# Design review: a minibinder for a Burkholderiaceae antitoxin domain

## The starting design

The starting design is a helical minibinder of 94 residues. Its target is an antitoxin Xre/MbcA/ParS-like toxin-binding domain-containing protein from Burkholderiaceae.

Target sequence: MAKAHDSGKTPLSAQDEVPAEVMEALVALVQRMVAESGDPIGFDARQWLNRWLRGPVPALGGRLPVEFLHTPDGVVQITRILAGMQTGAYQ

Starting binder: SARVERLASLIAIYLEKVEKGEKMSGEEFLDKTDGILQLLAEIAEKNLKEVVKLVKEKAPGVSEKKIEKFVRKKHAEAKELYPAFAEEEAAAAQ

Predicted complex (target, then binder):
Amino acid sequence: MAKAHDSGKTPLSAQDEVPAEVMEALVALVQRMVAESGDPIGFDARQWLNRWLRGPVPALGGRLPVEFLHTPDGVVQITRILAGMQTGAYQ
Amino acid sequence: SARVERLASLIAIYLEKVEKGEKMSGEEFLDKTDGILQLLAEIAEKNLKEVVKLVKEKAPGVSEKKIEKFVRKKHAEAKELYPAFAEEEAAAAQ
Repeated sequence: MAKAHDSGKTPLSAQDEVPAEVMEALVALVQRMVAESGDPIGFDARQWLNRWLRGPVPALGGRLPVEFLHTPDGVVQITRILAGMQTGAYQ
Repeated sequence: SARVERLASLIAIYLEKVEKGEKMSGEEFLDKTDGILQLLAEIAEKNLKEVVKLVKEKAPGVSEKKIEKFVRKKHAEAKELYPAFAEEEAAAAQ
């Protein structure tokens, strides 16, 4: 009865796609972090983030960060992980 | 252990660059700090003294106080960021 109308669609691409608002927020975060703590010259935050989101992470049980971006709790977790990369030697 | 040695090597390289005022590319900065966080998430608190000792041996130009502050702060952050590891450690301790 509660069958969704997603037959014939590409469920894997839906799992791999990041909601536009989430993606833009993450790009802005990463760009700010590099501007504050690294060398922003020549850095492409969207390109880096697209690759990072789709790389297996052992600390996440081998899952891809992109898998977490389909729930609010997962978005919070990924956002915190990214923000944690900034803290350190440039405090 | 090989994991602790690899972690200490990464931290030593990172802190030496910071001490010299050398900036990393945005990609290298993110990739290196991500690697450090992930390895620290896997390390139990009891092993942090060994990590600090090894970092000091590999980066003698960085004070032990700075090394310990960095390692302990980032370890606490890594455990919060990756709670699956923290929950597994808590369950094993019970």

All structures here are computed, and each change in binding reflects how a model rates that variant's interface, with nothing measured.

The binder's helix 2 lies across the target, with L30 against target V34, F43 and W48, and F29 against target S37 and Q86. Binder E27, D31 and D34 make polar contacts with target R51, W48 and W52, respectively. On helix 4, binder K74 and E77 hydrogen-bond to target T87, while L81 rests on target R80 and I81. Beyond it, binder Y82 and F85 meet the target loop around A59.

Edits always refer to binder residues. Each round starts from the best design so far and is judged against it.

## Helix 2 and the contacts around it

Round 1 makes L30Q. It would seem that this leaves predicted affinity far lower. Leucine sits among target V34, F43 and W48, whereas with glutamine the binder cannot be placed reliably. The likely cause is that this hydrophobic patch offers a polar amide little in return for the water it must shed.

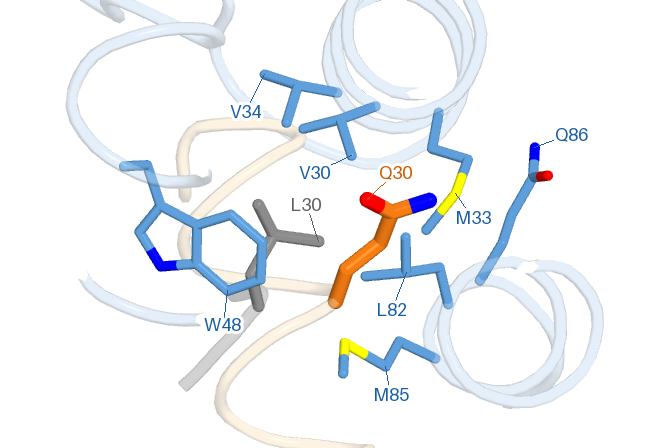
L30Q laid onto the earlier pose near target V34, W48 and M85, with the old side chain gray, the new one orange and target residues blue. These views use one predicted model apiece and draw its polar contacts as dashes; only those that persist from model to model count as bonds in the text.

Round 2 combines F29V and F85G. My guess, from the prediction, is that they weaken binding greatly. Valine still reaches target S37 but no longer Q86, and glycine in helix 5 gives up the contact with target A59. Both remove an aromatic ring, and glycine may also loosen its helix, so either could be responsible.

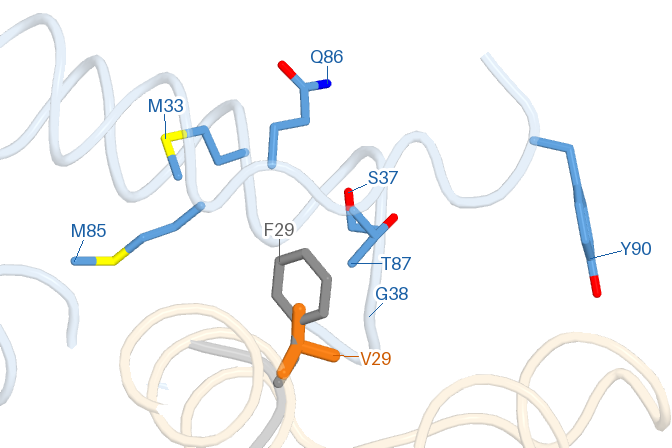
F29V with target S37, M85 and Q86.

Round 3 pairs L37Y with L81F. In silico, affinity declines sharply. Binder L37 only grazes target I81, G84 and M85, while tyrosine presses against G84. Phenylalanine at 81 keeps target R80 but trades I81 for G84, and binder F29 loses target Q86. With both rings converging on the same target glycine, crowding is plausible.

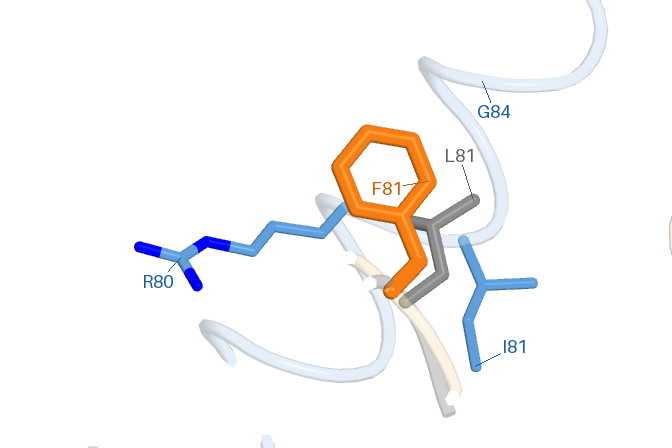
L81F with target R80, I81 and G84.

Round 4 makes T33M and E80D. It would seem that they leave predicted affinity higher, and both are carried forward. Methionine gives up threonine's hydrogen bond to the backbone of target M85 but stays against that residue, a natural partner for a flexible nonpolar chain. On helix 4, E80 has no persistent contact, whereas the shorter D80 forms a salt bridge with target R80. Binder F29 loses target Q86 here too, so that contact looks dispensable. Either edit could supply the gain.

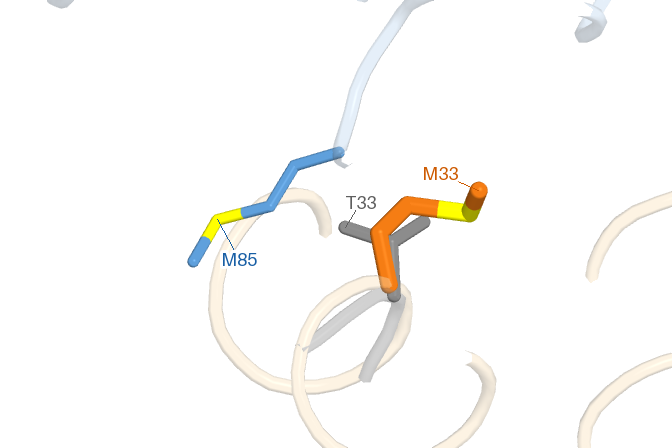
T33M beside target M85.

Round 5 tries L30F and D34M. My guess is that they weaken binding greatly, since the model finds no dependable arrangement for the complex. The ring may be too large for leucine's place among target V34, F43 and W48, and methionine cannot reproduce aspartate's hydrogen bond to target W52. The two effects cannot be separated.

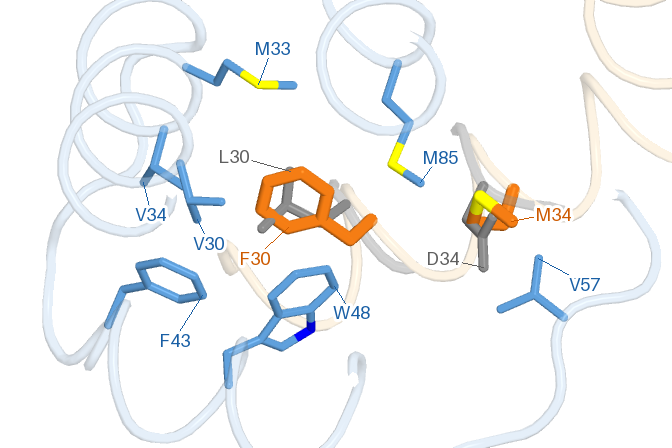
L30F and D34M with target V34, F43, W48, V57 and M85.

## The target's loops

Round 6 makes K74R and Y82F. In silico, affinity is on par with the best design so far, and neither edit is kept. Lysine hydrogen-bonds to the backbone of target G84 and T87; arginine keeps the G84 bond and lies against T87. Phenylalanine covers target A59, L60 and I81 just as tyrosine does, suggesting that the ring matters more than the hydroxyl.

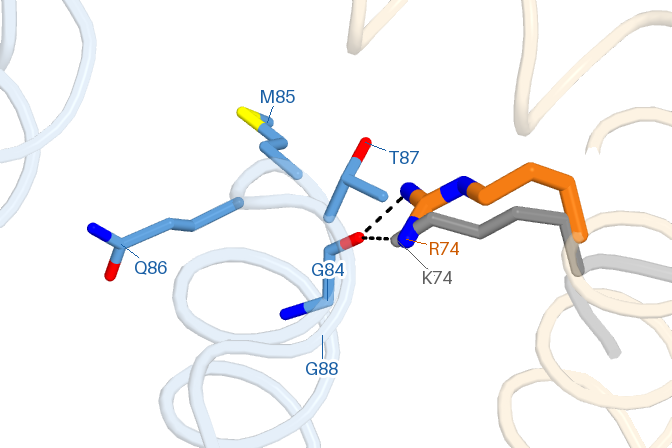
K74R beside the target stretch from G84 to G88.

Round 7 combines L30A and Y82I. It would seem that they leave predicted affinity much lower. Alanine retains only target W48, and isoleucine only target A59, which binder F85 no longer reaches. Binder E27 gains target F43 and K74 bonds to the backbone of target Q86, but these apparently cannot make up for thinner packing on both hydrophobic patches.

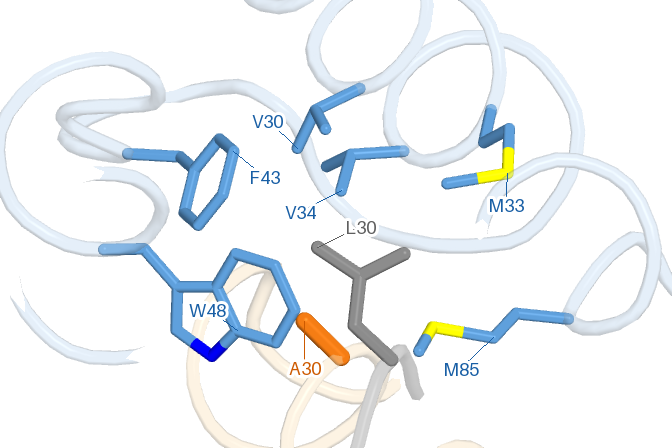
L30A with target V34, F43 and W48.

Round 8 makes G26A at the start of helix 2. My guess is that it weakens modelled binding. The added methyl meets target V34 and F43, and binder F29 and L30 pick up target M85. However, the backbone hydrogen bonds from binder positions 24 and 26 to target D39 disappear. Glycine probably allows a close approach of the main chains that even a methyl obstructs.

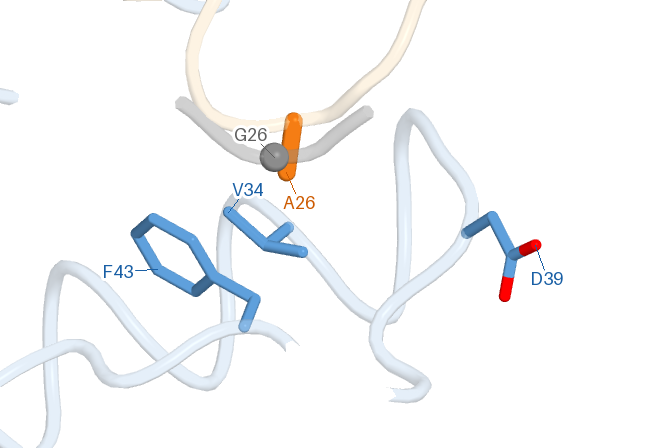
G26A with target V34, D39 and F43.

## Both sides of target G84 and M85

Round 9 tries D80E and L81N. In silico, affinity declines. Glutamate only brushes target R80, losing aspartate's salt bridge. Asparagine stays against target R80 and I81 and adds hydrogen bonds involving target Q77 and the R80 backbone. These may be poor compensation for the lost charge pair and leucine's nonpolar surface.

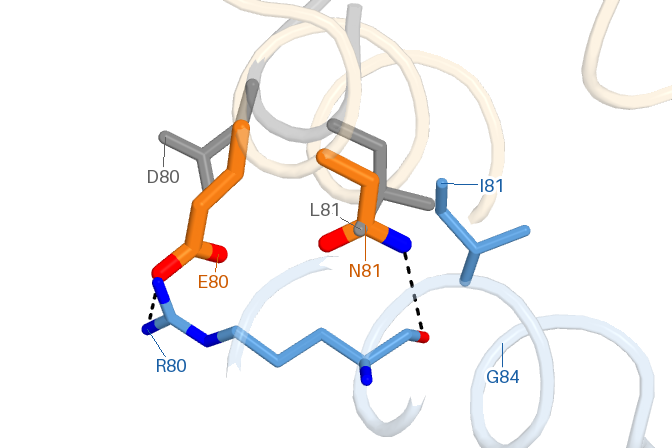
L81N and D80E with target R80, I81 and G84.

Round 10 pairs L37T with L81F. It would seem that predicted affinity stays where it was, and the pair is set aside. Binder L37 by now lies against target G84 and M85, while threonine scarcely reaches G84. Phenylalanine keeps target R80 and I81 and adds G84, and binder F29 and M33 gain target A89. A ring at 81 is therefore acceptable, at least beside a small residue at 37.

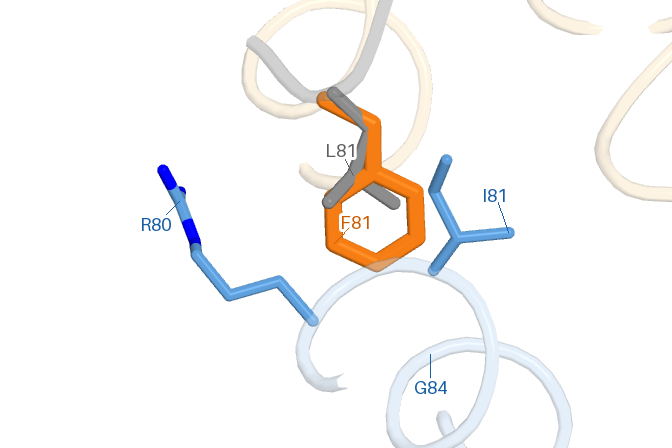
L81F with target R80, I81 and G84.

Round 11 makes F29Y and L30I. My guess is that they weaken predicted binding. Tyrosine keeps target S37, adds G38 and T87, and hydrogen-bonds to the backbone of M85 and T87. Isoleucine retains leucine's partners and adds target M85. The richer contacts do not explain the decline, though isoleucine's branching near the backbone may suit this helix less well.

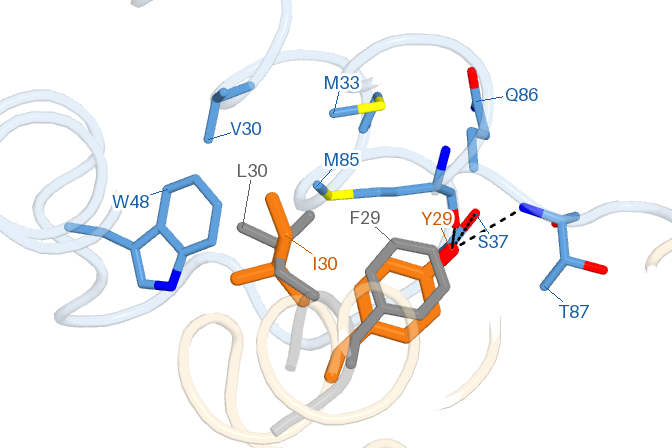
L30I and F29Y with target S37, W48, M85 and T87.

Round 12 makes Y82I alone. In silico, affinity declines. This loop position loses target L60 and I81, keeping only A59, and binder F85 loses A59. Isoleucine seems unable to span the patch that either aromatic ring covers. The drop is smaller than in round 7, which suggests that L30A adds its own cost there.

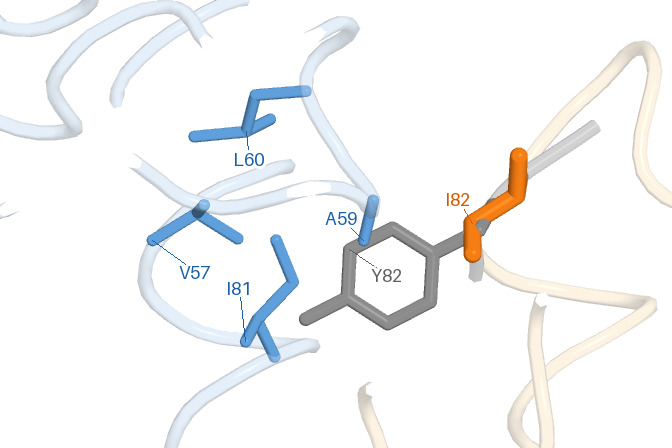
Y82I with target V57, A59, L60 and I81.

Round 13 combines E27Y and F29N. It would seem that they leave predicted affinity lower. Tyrosine stays against target W48, adds F43, and hydrogen-bonds to Q47 and the D44 backbone, but forfeits the salt bridge to target R51. Asparagine replaces ring packing on target S37 with hydrogen bonds to its backbone and to T87. The lost charge, the lost ring or both may outweigh the new bonds.

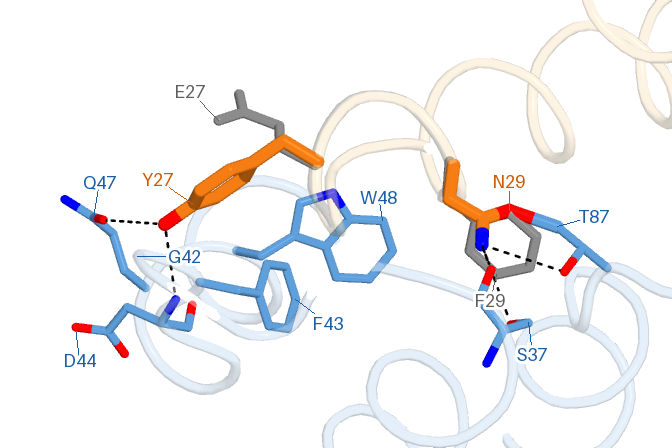
E27Y and F29N with target S37, F43, D44, Q47, W48 and T87.

Round 14 makes L37Y alone. My guess, following the model, is that it weakens binding greatly. Tyrosine keeps target G84 and M85 and adds I81, so lost contacts are not the explanation. More likely the ring is too bulky against the target helix at G84. This edit could account for round 3 without any contribution from L81F.

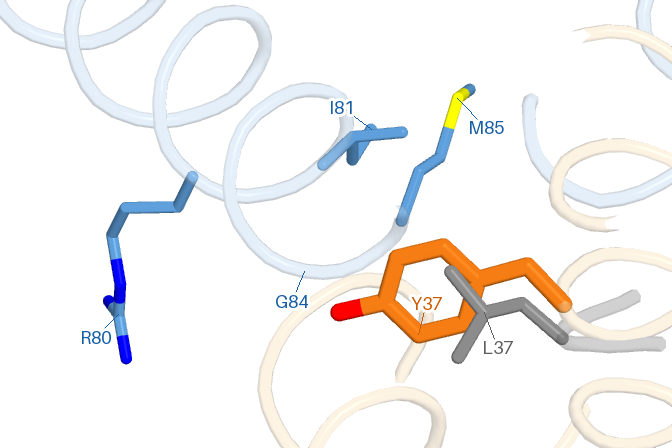
L37Y with target R80, I81, G84 and M85.

Round 15 tries L81N and F85I. In silico, affinity declines. Isoleucine preserves phenylalanine's contact with target A59, and asparagine makes the same hydrogen bonds as in round 9. Binder D80 loses its salt bridge to target R80 despite being unedited. Asparagine may disturb that pairing, although neither round isolates it.

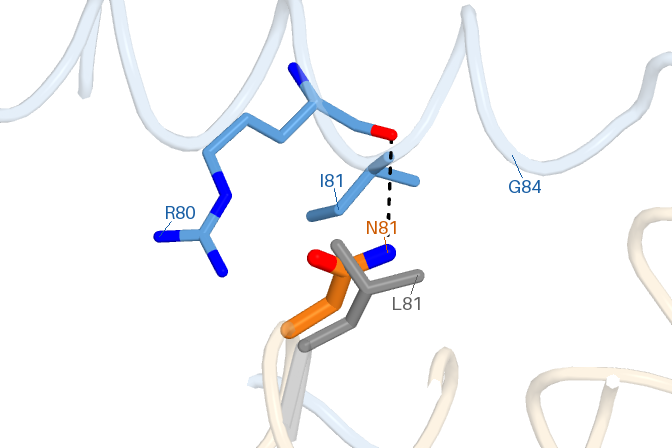
L81N with target R80, I81 and G84.

## The rim around target S37, T87 and Y90

Round 16 makes F29W and E64I. It would seem that predicted affinity is left about where it was, so neither is retained. Tryptophan extends from target S37 to M33, V34 and Q86, while position 64 on helix 4 makes no lasting target contact with either side chain. Binder L15 and K66 gain target Y90. There appears to be room for a larger ring at 29, with no evident benefit.

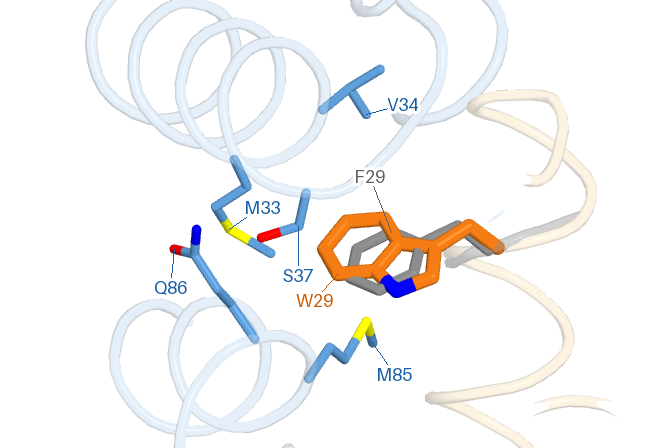
F29W with target M33, V34, S37 and Q86.

Round 17 combines V18A and M24L. My guess is that they strengthen modelled binding, and both are carried forward. Alanine on helix 1 loses valine's regular contact with target Y90, while leucine in the following loop keeps the backbone hydrogen bond to target D39. These contacts do not explain the gain. Alanine's preference for helices or better packing within the binder could contribute.

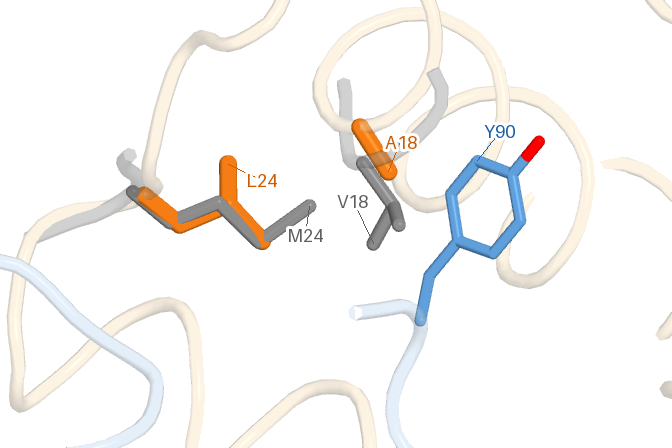
M24L and V18A with target Y90.

Round 18 makes L30N and K74L. In silico, affinity falls steeply, and the binder's position on the target becomes uncertain. Asparagine brings a polar group to the patch of target V34, F43 and W48, echoing round 1. Leucine cannot donate lysine's hydrogen bonds to the backbone of target G84 and T87. Either could be costly.

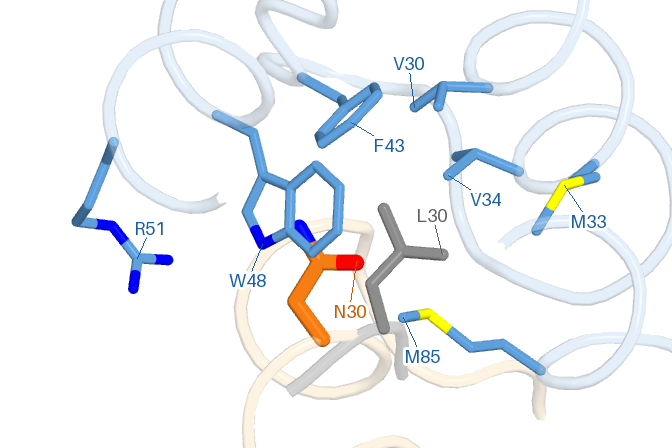
L30N laid onto the earlier pose, with target V34, F43 and W48.

Round 19 makes E77S. It would seem that this leaves predicted affinity higher, and the edit is kept. Glutamate lies against target T87 and hydrogen-bonds to it, whereas serine only skims G84 and T87. Meanwhile binder F70 gains target G88, K73 gains T87, and K74 adds a bond to the M85 backbone. The smaller side chain probably lets helix 4 settle closer to this loop.

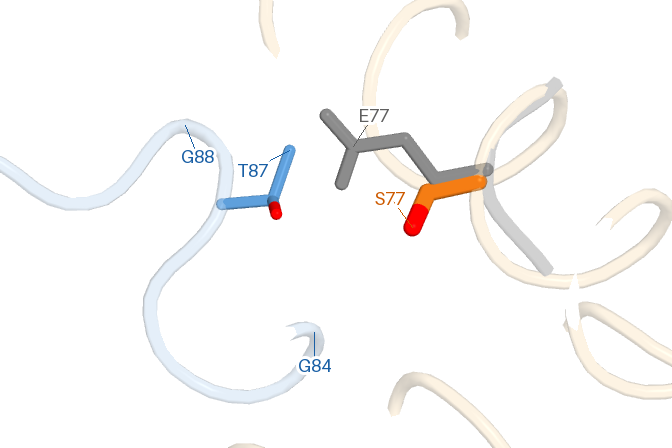
E77S with target G84, T87 and G88.

## What this target wants

The best design overall carries V18A, M24L, T33M, E77S and E80D. Its predicted binding is far better than the start's, and its interface is modelled with confidence, with binder A18 now touching target Y90.

Final binder: SARVERLASLIAIYLEKAEKGEKLSGEEFLDKMDGILQLLAEIAEKNLKEVVKLVKEKAPGVSEKKIEKFVRKKHASAKDLYPAFAEEEAAAAQ

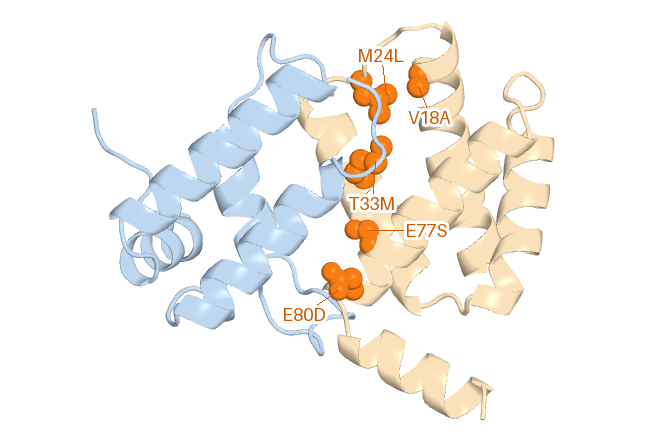
The final complex, with the target pale blue, the binder pale orange and side chains that differ from the start as orange spheres.

The predictions favor leucine at binder position 30, against target V34, F43 and W48. Every variant replacing it fares worse, though only glutamine is tested alone. They also favor glycine at 26 for the backbone approach to target D39, an aromatic ring at 82 across target A59, L60 and I81, and a small serine at 77 beside target T87.

Support is less direct where edits come in pairs. The better-rated designs keep a large nonpolar ring at binder 29, methionine at 33 against target M85, and hydrophobic residues at 81 and 85. Acidic residues at binder 27, 34 and 80 meet target R51, W52 and R80, respectively, and lysine or arginine at 74 bonds to the target backbone around G84.

The predictions argue against a polar residue at binder 30, tyrosine at 37, even a methyl at 26, and loss of the ring at 82. Extra hydrogen bonds and contacts often bring no computed gain, so the fit of each side chain appears to matter more than how much it touches.